Biochemist: The target is an endonuclease from Bacteroidota: MLAEQEAVLFLTQKGHTILQRNWRFKALEIDIISQIGPYIVFTEVKRISSFSPKALQEKINSVKQTRLMRAAAEYMRIFVTADMEYRFDVICYSKNANPIHIEAAFYPNI

The starting nanobody, numbered sequentially along its chain, is: QVQLQESGGGLVQAGGSLRLSCAASGSVSSKDVMGWYRQAPGKQREFVAISPGGGGFYAGSVKGRFTISRDNAKNTVYLQMNSLEPEDTAVYYCNVQEGFSSYWGQGTQVTVSA

Predicted structure:
Amino acid sequence: MLAEQEAVLFLTQKGHTILQRNWRFKALEIDIISQIGPYIVFTEVKRISSFSPKALQEKINSVKQTRLMRAAAEYMRIFVTADMEYRFDVICYSKNANPIHIEAAFYPNI
Amino acid sequence: QVQLQESGGGLVQAGGSLRLSCAASGSVSSKDVMGWYRQAPGKQREFVAISPGGGGFYAGSVKGRFTISRDNAKNTVYLQMNSLEPEDTAVYYCNVQEGFSSYWGQGTQVTVSA
């Protein structure tokens, strides 16, 4: 089972409504787009070998935050007509372990 | 169900230090993720640090200044905050992630004056 499929189930169980998976705009890609309450949530899914602090740091550092933020801004412009806030989450998976969900792992900048 | 009790917040001058504590009661194991988030006035709650059983992973804005640690025998997580800046002013929330469940403390205020 792909880590993204597991992440969709995990977010759904936490009350998210899934809006898009693997959304692409030009060369930009967002793994999961969901809504919970007043937030549109842009989630990156990472698989790591273990939940050691070093492995977590390396995987989180690999997130291309500037590109993700540009793609998210474009999604909001195109598809979101209501006054919604948005945030960026990271979900990390390791074999035989519960996922780690980091809410608002980084902030959107202009 | 997990109940969380935070302590250690307060007022401190810039450059100073504080140590936050959070004791968890109920069924918490060493494999559960414990961590700290914070919320400044008018902002979203943001990630500060997590300990996924041991060690720590940090937000970029606090790395090198804050240290998370835990005492699994006491089900307690700590946040040592050094070199505090006015931008660190926020309510700090303890968090425990147990599988699909997420538990939050009531928060402790940290105020850093210039």

Structural biologist: Every structure and effect here is a computed prediction, with no binding measurements behind it.

Biochemist: What does the first step, V33→M + Y58→Q + Q97→N, do to the nanobody?

Structural biologist: V33 in CDR1 rests on target I100, Y58 in CDR2 grazes target Q57, and Q97 in CDR3 hydrogen-bonds to the backbone of target H101. The variant is predicted to bind worse, with no reliable pose. Shortening residue 97 may put that bond out of reach. The starting design remains the parent sequence, our best so far.

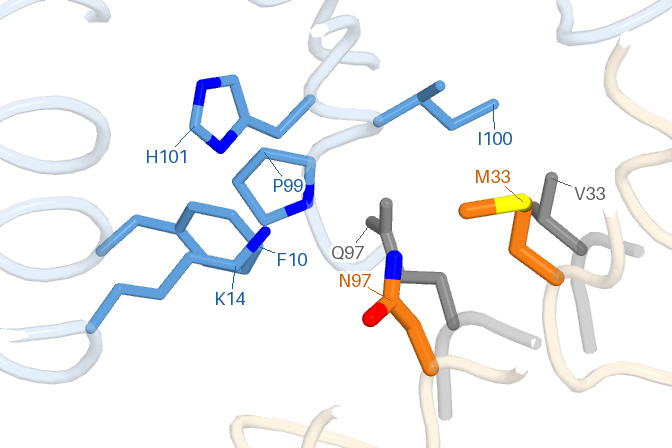
Q97→N and V33→M near target I100 and H101, with old side chains gray, new ones orange and target residues blue. The close-ups each come from a single predicted structure, whose polar contacts are dashed; the text counts only contacts that most of the models share.

Biochemist: And G55→V + G56→S + F100→M?

Structural biologist: Both CDR2 glycines brush target P53, while F100 in CDR3 lies against target F10 and Q13. Predicted binding is about unchanged, so nothing is kept. Methionine reaches the same partners as phenylalanine, suggesting a ring is dispensable there. V55 settles against target P53, but binder P52 leaves target F51.

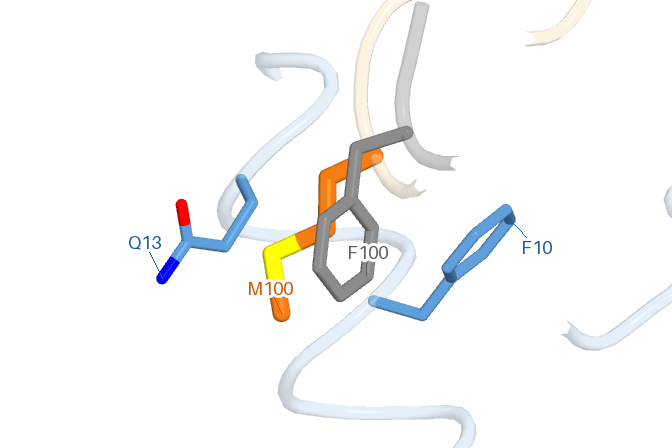
F100→M beside target F10 and Q13.

Biochemist: What about V33→W + Q97→V?

Structural biologist: These residues meet target I100 and H101, respectively. The predicted effect is strongly negative, and no dependable pose emerges. Tryptophan may crowd the target strand, and valine's side chain cannot hydrogen-bond.

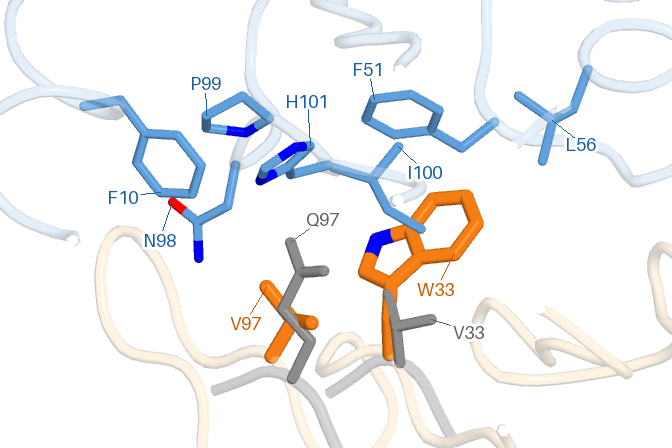
Q97→V and V33→W near target P99, I100 and H101.

Biochemist: How does P52→L + G56→M + G99→N fare?

Structural biologist: P52 in CDR2 sits against target F51 and L56, G56 skims target P53, and G99 in CDR3 skims target F10 and N98. It is predicted to bind much worse, without a trustworthy pose. Each replacement is larger, so crowding is plausible.

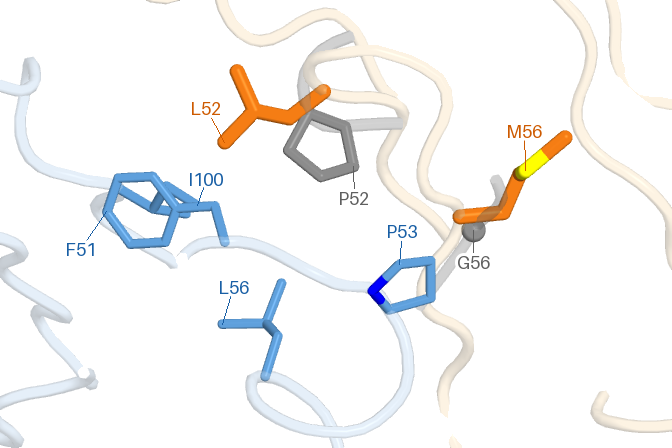
P52→L and G56→M near target F51, P53 and L56.

Biochemist: Next is F57→Y + F100→Y + S102→T.

Structural biologist: F57 in CDR2 covers target L56, Q57, I60 and I102. F100 meets target F10 and Q13, and S102 in CDR3 grazes target K14. The predicted effect is positive, making this the parent sequence. Y57 keeps those partners except L56, Y100 trades target Q13 for P99, and T102 hydrogen-bonds to target K14. That bond may help, though no mutation is isolated.

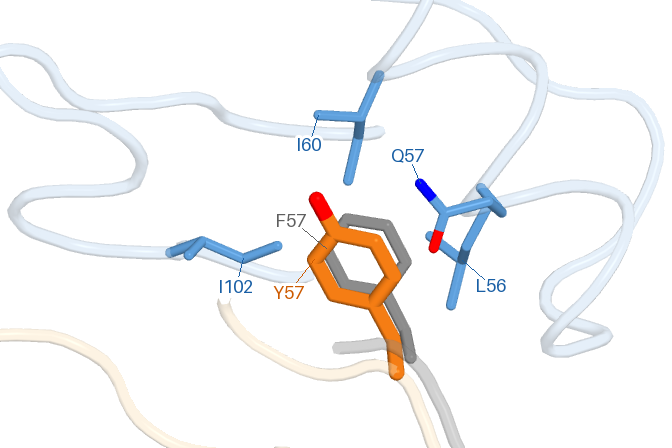
F57→Y among target L56, Q57, I60 and I102.

Biochemist: Then V33→F + I50→Y + G99→K?

Structural biologist: V33 touches target I100, I50 in CDR2 touches target I102, and G99 brushes target N98 and P99. Predicted binding is far worse, and the pose becomes uncertain. Adding rings against this strand may overfill the space.

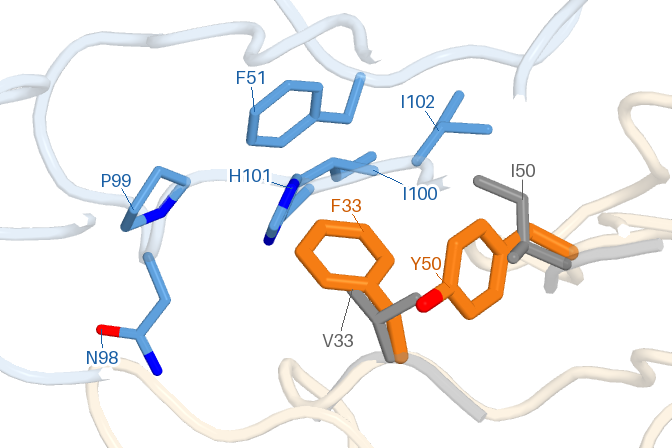
V33→F and I50→Y near target I100, H101 and I102.

Biochemist: What happens with V33→Q + P52→A + G53→H?

Structural biologist: V33 contacts target I100, P52 contacts target F51 and L56, and G53 in CDR2 has no steady partner. This is predicted to bind better and becomes the parent sequence. Q33 hydrogen-bonds to the backbone of target H101, and A52 meets target I100. H53 nestles among target F51, A97, N98 and I100, bonding to the N98 backbone. Binder Q97 also gains a bond to target K14. Satisfying exposed backbone groups probably contributes.

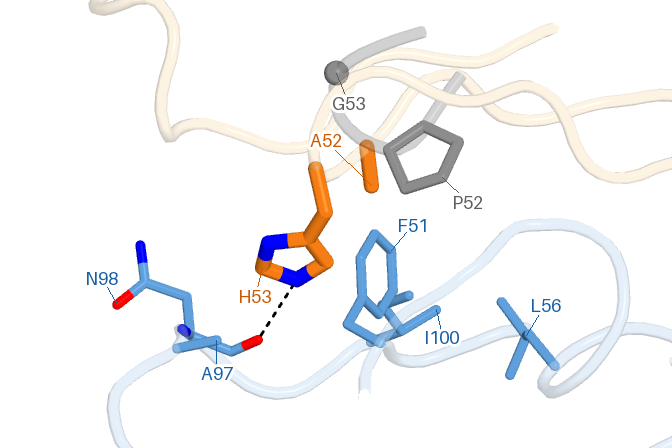
G53→H and P52→A among target F51, A97, N98 and I100.

Biochemist: And G56→I + Y57→N + Q97→A?

Structural biologist: G56 grazes target P53, Y57 now leans on target P53 and L56, and Q97 bonds to target K14 and the H101 backbone. The predicted effect is strongly negative, with no credible pose. Alanine cannot make either bond, which may be part of the cost.

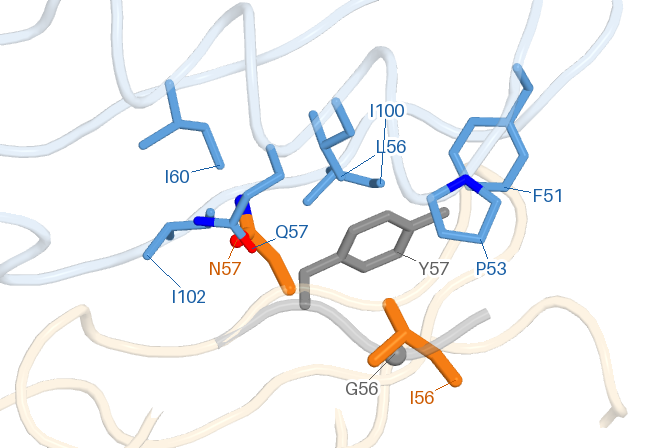
Y57→N and G56→I, overlaid on the parent sequence's pose, near target P53, L56 and Q57.

Biochemist: What does G55→S + G56→S + S101→G do?

Structural biologist: The glycines lightly touch target P53, and S101 in CDR3 has no lasting contact. The variant is predicted to bind better, so all are carried forward. S55 rests on target P53 and bonds to the target F51 backbone, while S56 and G101 make little or no contact. Binder Y100 gains target K14, and T102 bonds to target E103. S56 also appeared in the neutral second step, so S55 or G101 seems likelier to matter.

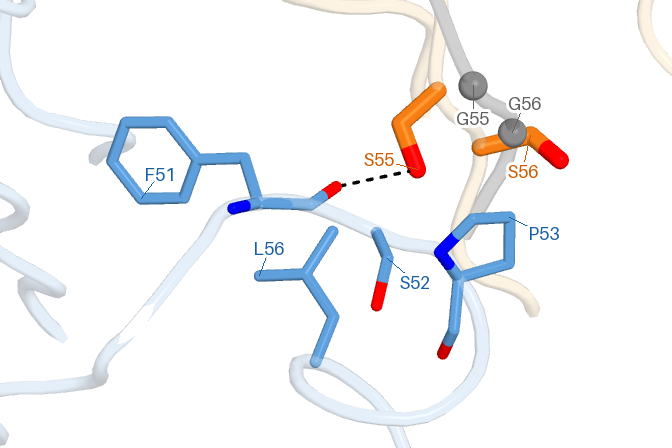
G55→S and G56→S beside target F51, P53 and L56.

Biochemist: How about Y58→F + Q97→K + G99→D?

Structural biologist: Y58 has no steady partner, Q97 bonds to target K14 and the H101 backbone, and G99 skims target F10 and K14. It is predicted to bind worse. F58's backbone bonds to target Q57, D99 bonds to target N98, and K97 forms a salt bridge with target E103. But K97 also approaches the positively charged target K14, and repulsion may outweigh those gains.

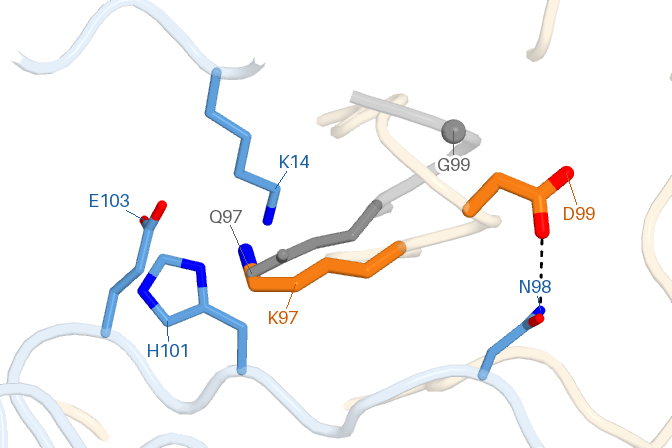
Q97→K and G99→D near target K14, N98 and E103.

Biochemist: Next comes I50→F + H53→V + S55→M.

Structural biologist: I50 touches target I102, while H53 and S55 bond to the backbones of target N98 and F51, respectively. Predicted binding is much worse. F50 and M55 spread over more target surface, including L56, but V53 loses its grip and both bonds disappear. Extra nonpolar contact apparently cannot replace them.

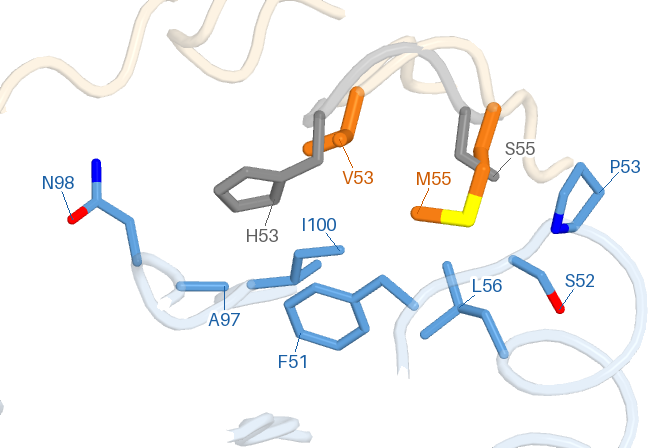
S55→M and H53→V near target F51, P53, L56 and N98.

Biochemist: And S55→R + Y57→F + G99→E?

Structural biologist: S55 bonds to the target F51 backbone. Y57 covers target L56, Q57, I60 and I102, and bonds to target N61. G99 brushes target F10 and K14. The predicted effect is strongly negative. R55 preserves its bond, but F57, lacking a hydroxyl, loses that to N61 and shifts toward target P53 and I100. Binder Y100 leaves target F10 and K14, perhaps because E99 disturbs the loop.

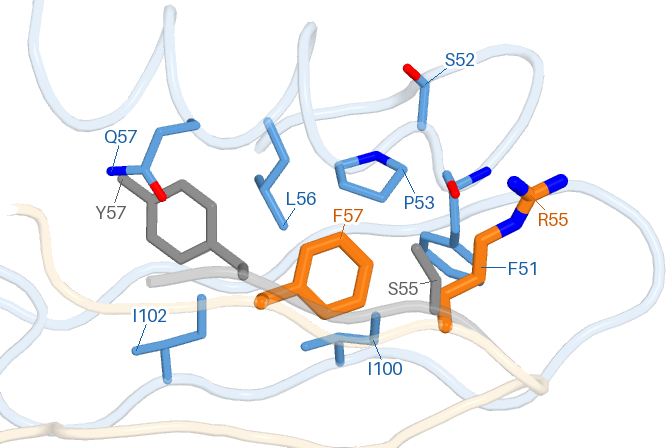
Y57→F and S55→R near target F51, P53, L56 and I100.

Biochemist: What of I50→Y + H53→L + Y58→K?

Structural biologist: I50 meets target I102, H53 meets target F51, N98 and I100, and Y58 is mostly free. This one is predicted to bind worse. Y50 adds target I100, and K58's backbone bonds to target Q57. L53 still touches target F51 and I100 but lacks histidine's bond to the N98 backbone, a plausible cost.

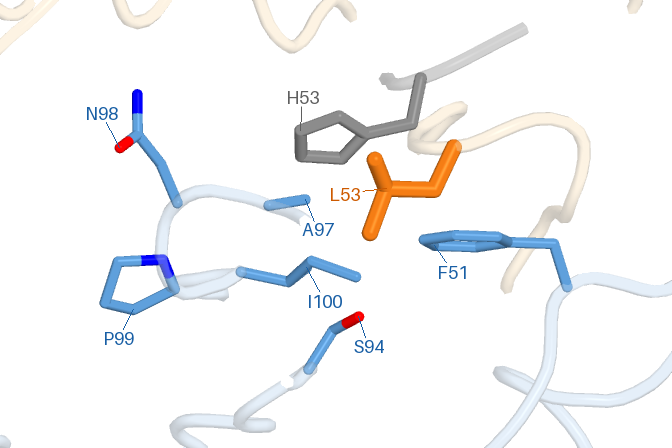
H53→L among target F51, A97, N98 and I100.

Biochemist: Then I50→V + S56→P + Y57→D?

Structural biologist: I50 contacts target I102, S56 grazes target P53 and L56, and Y57 spans target L56 to N61, plus I102. It is predicted to bind far worse, with no dependable pose. Aspartate would put charge against a largely nonpolar patch, and proline may distort CDR2.

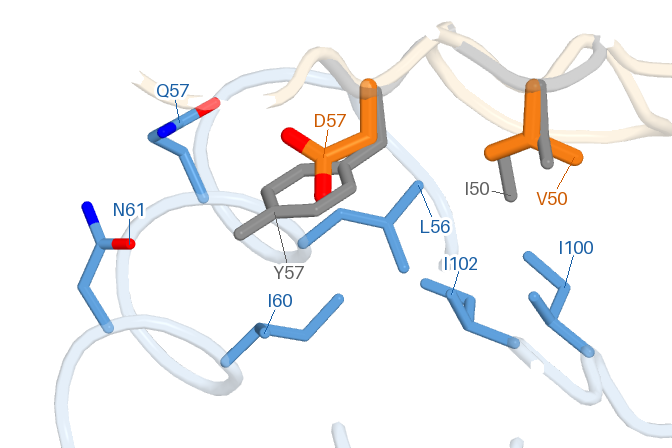
Y57→D and I50→V, overlaid on the parent sequence's pose, near target L56, I60 and I102.

Biochemist: What about Y57→S + Y58→F?

Structural biologist: Y57 occupies that same patch, and Y58 has no steady contact. The predicted effect is roughly neutral, so the parent sequence stays. S57 touches target L56 and bonds to target Q57, as does F58's backbone. Framework F47 gains target A105 and a backbone bond with A104. These gains may offset losing the ring.

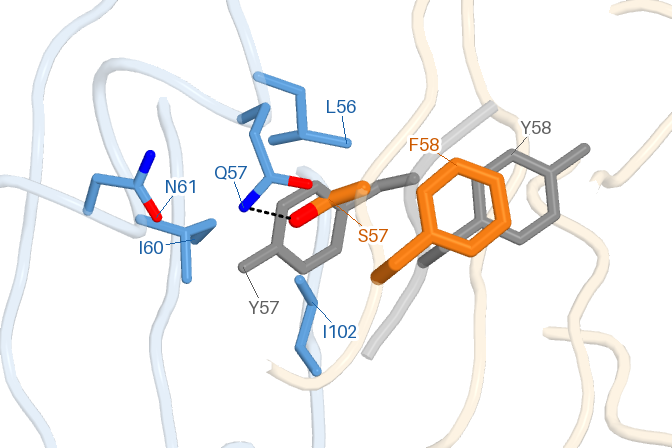
Y57→S and Y58→F near target L56, Q57 and N61.

Biochemist: How does E98→K + T102→S turn out?

Structural biologist: E98 in CDR3 has no steady partner, and T102 bonds to target E103. The variant is predicted to bind better and becomes the parent sequence. S102 keeps the bond, and K98 stays free. Binder Q97 gains a bond to target E103, and F47 pairs backbones with target A104. Any benefit seems indirect, perhaps through loop shape or overall charge.

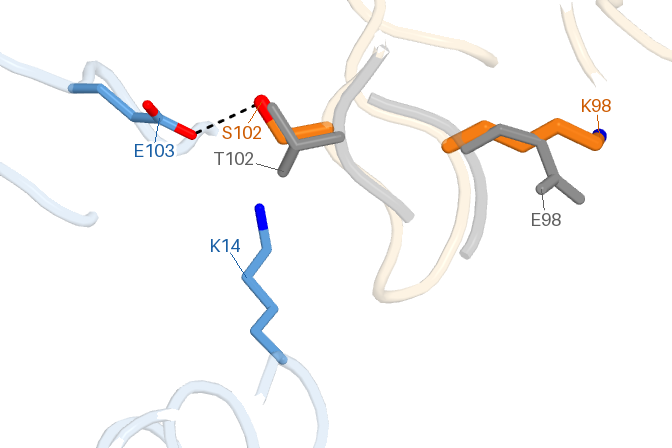
T102→S and E98→K near target K14 and E103.

Biochemist: And S55→Q + Y57→F + G101→R?

Structural biologist: S55 bonds to the target F51 backbone, Y57 bonds to target N61, and G101 skims target K14. The predicted effect is negative. Q55 merely touches target P53, F57 moves to target L56 and I100, and R101 finds no partner. Losing both bonds, along with binder Q97's to target E103, is the likely cost.

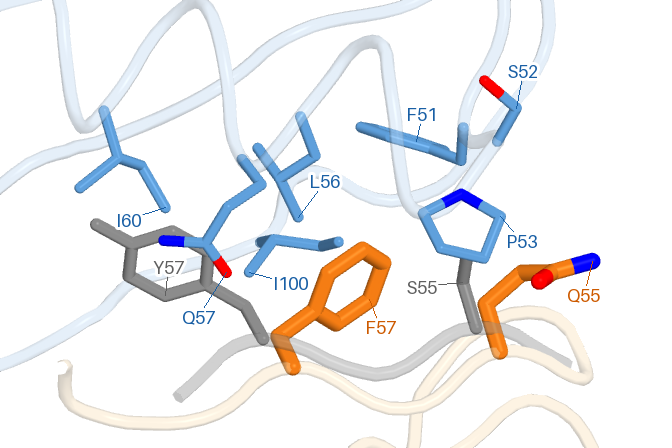
Y57→F and S55→Q near target F51, P53, L56 and I100.

Biochemist: What does Q33→V + Y57→L + G101→A give?

Structural biologist: Q33 bonds to the target H101 backbone, Y57 bonds to target N61, and G101 grazes target K14. It is predicted to bind much worse. V33 rests on target I100, L57 covers the nonpolar patch, and A101 has no steady contact. Both bonds vanish, and binder Q97 swaps target K14 and E103 for H101. Weaker polar anchoring probably contributes.

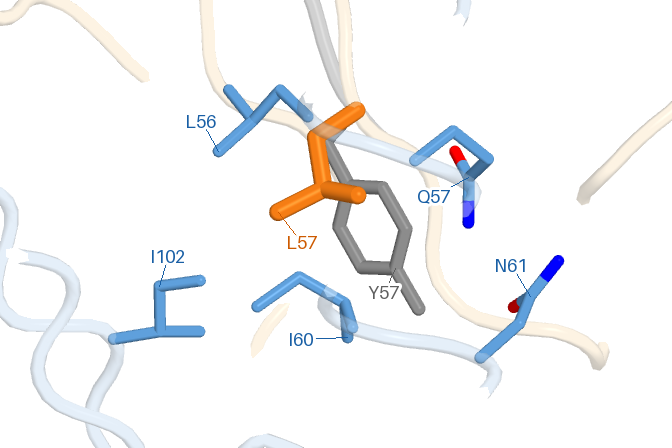
Y57→L among target L56, Q57, I60, N61 and I102.

Biochemist: Which design is best overall?

Structural biologist: The one from the E98→K + T102→S step, predicted to bind far better than the start, with a confidently modelled interface: QVQLQESGGGLVQAGGSLRLSCAASGSVSSKDQMGWYRQAPGKQREFVAISAHGSSYYAGSVKGRFTISRDNAKNTVYLQMNSLEPEDTAVYYCNVQKGYGSYWGQGTQVTVSA

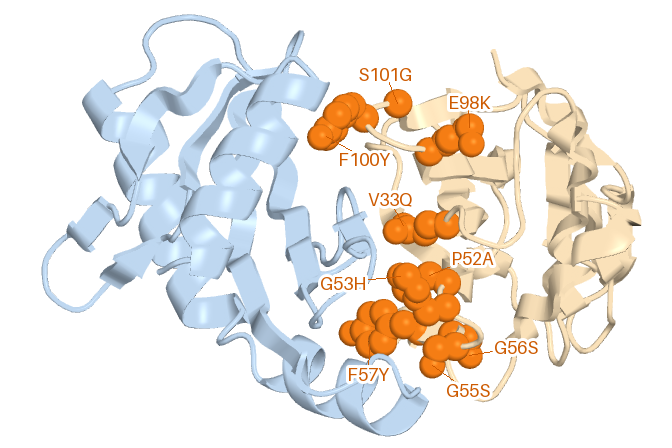
The final complex, with the target pale blue, the binder pale orange and side chains that differ from the start as orange spheres.

Biochemist: So what does this target want from a binder?

Structural biologist: The predictions favor compact nonpolar contact ringed by hydrogen bonds, though mutations always came in groups, so individual roles are inferred. Binder I50, A52 and framework F47 cover target I100 and I102, while F47 and Y37 bond to the target backbone at A104 and E103. Glutamine at 33, histidine at 53 and serine at 55 reach the backbones of target H101, N98 and F51.

Binder position 57 favors a hydroxyl: tyrosine covers target I60 and bonds to N61, while serine is tolerated alongside F58. Position 97 favors neutral glutamine, which bridges the oppositely charged target K14 and E103, with S102 also bonding to E103. Position 100 suits a sizeable, mostly nonpolar side chain against target F10.

The predictions disfavor variants with aromatic rings at binder positions 33 or 50, purely nonpolar side chains at 53, long ones at 55, or replacements for Q97 or G99. More nonpolar contact is not expected to repay the loss of well-placed hydrogen bonds.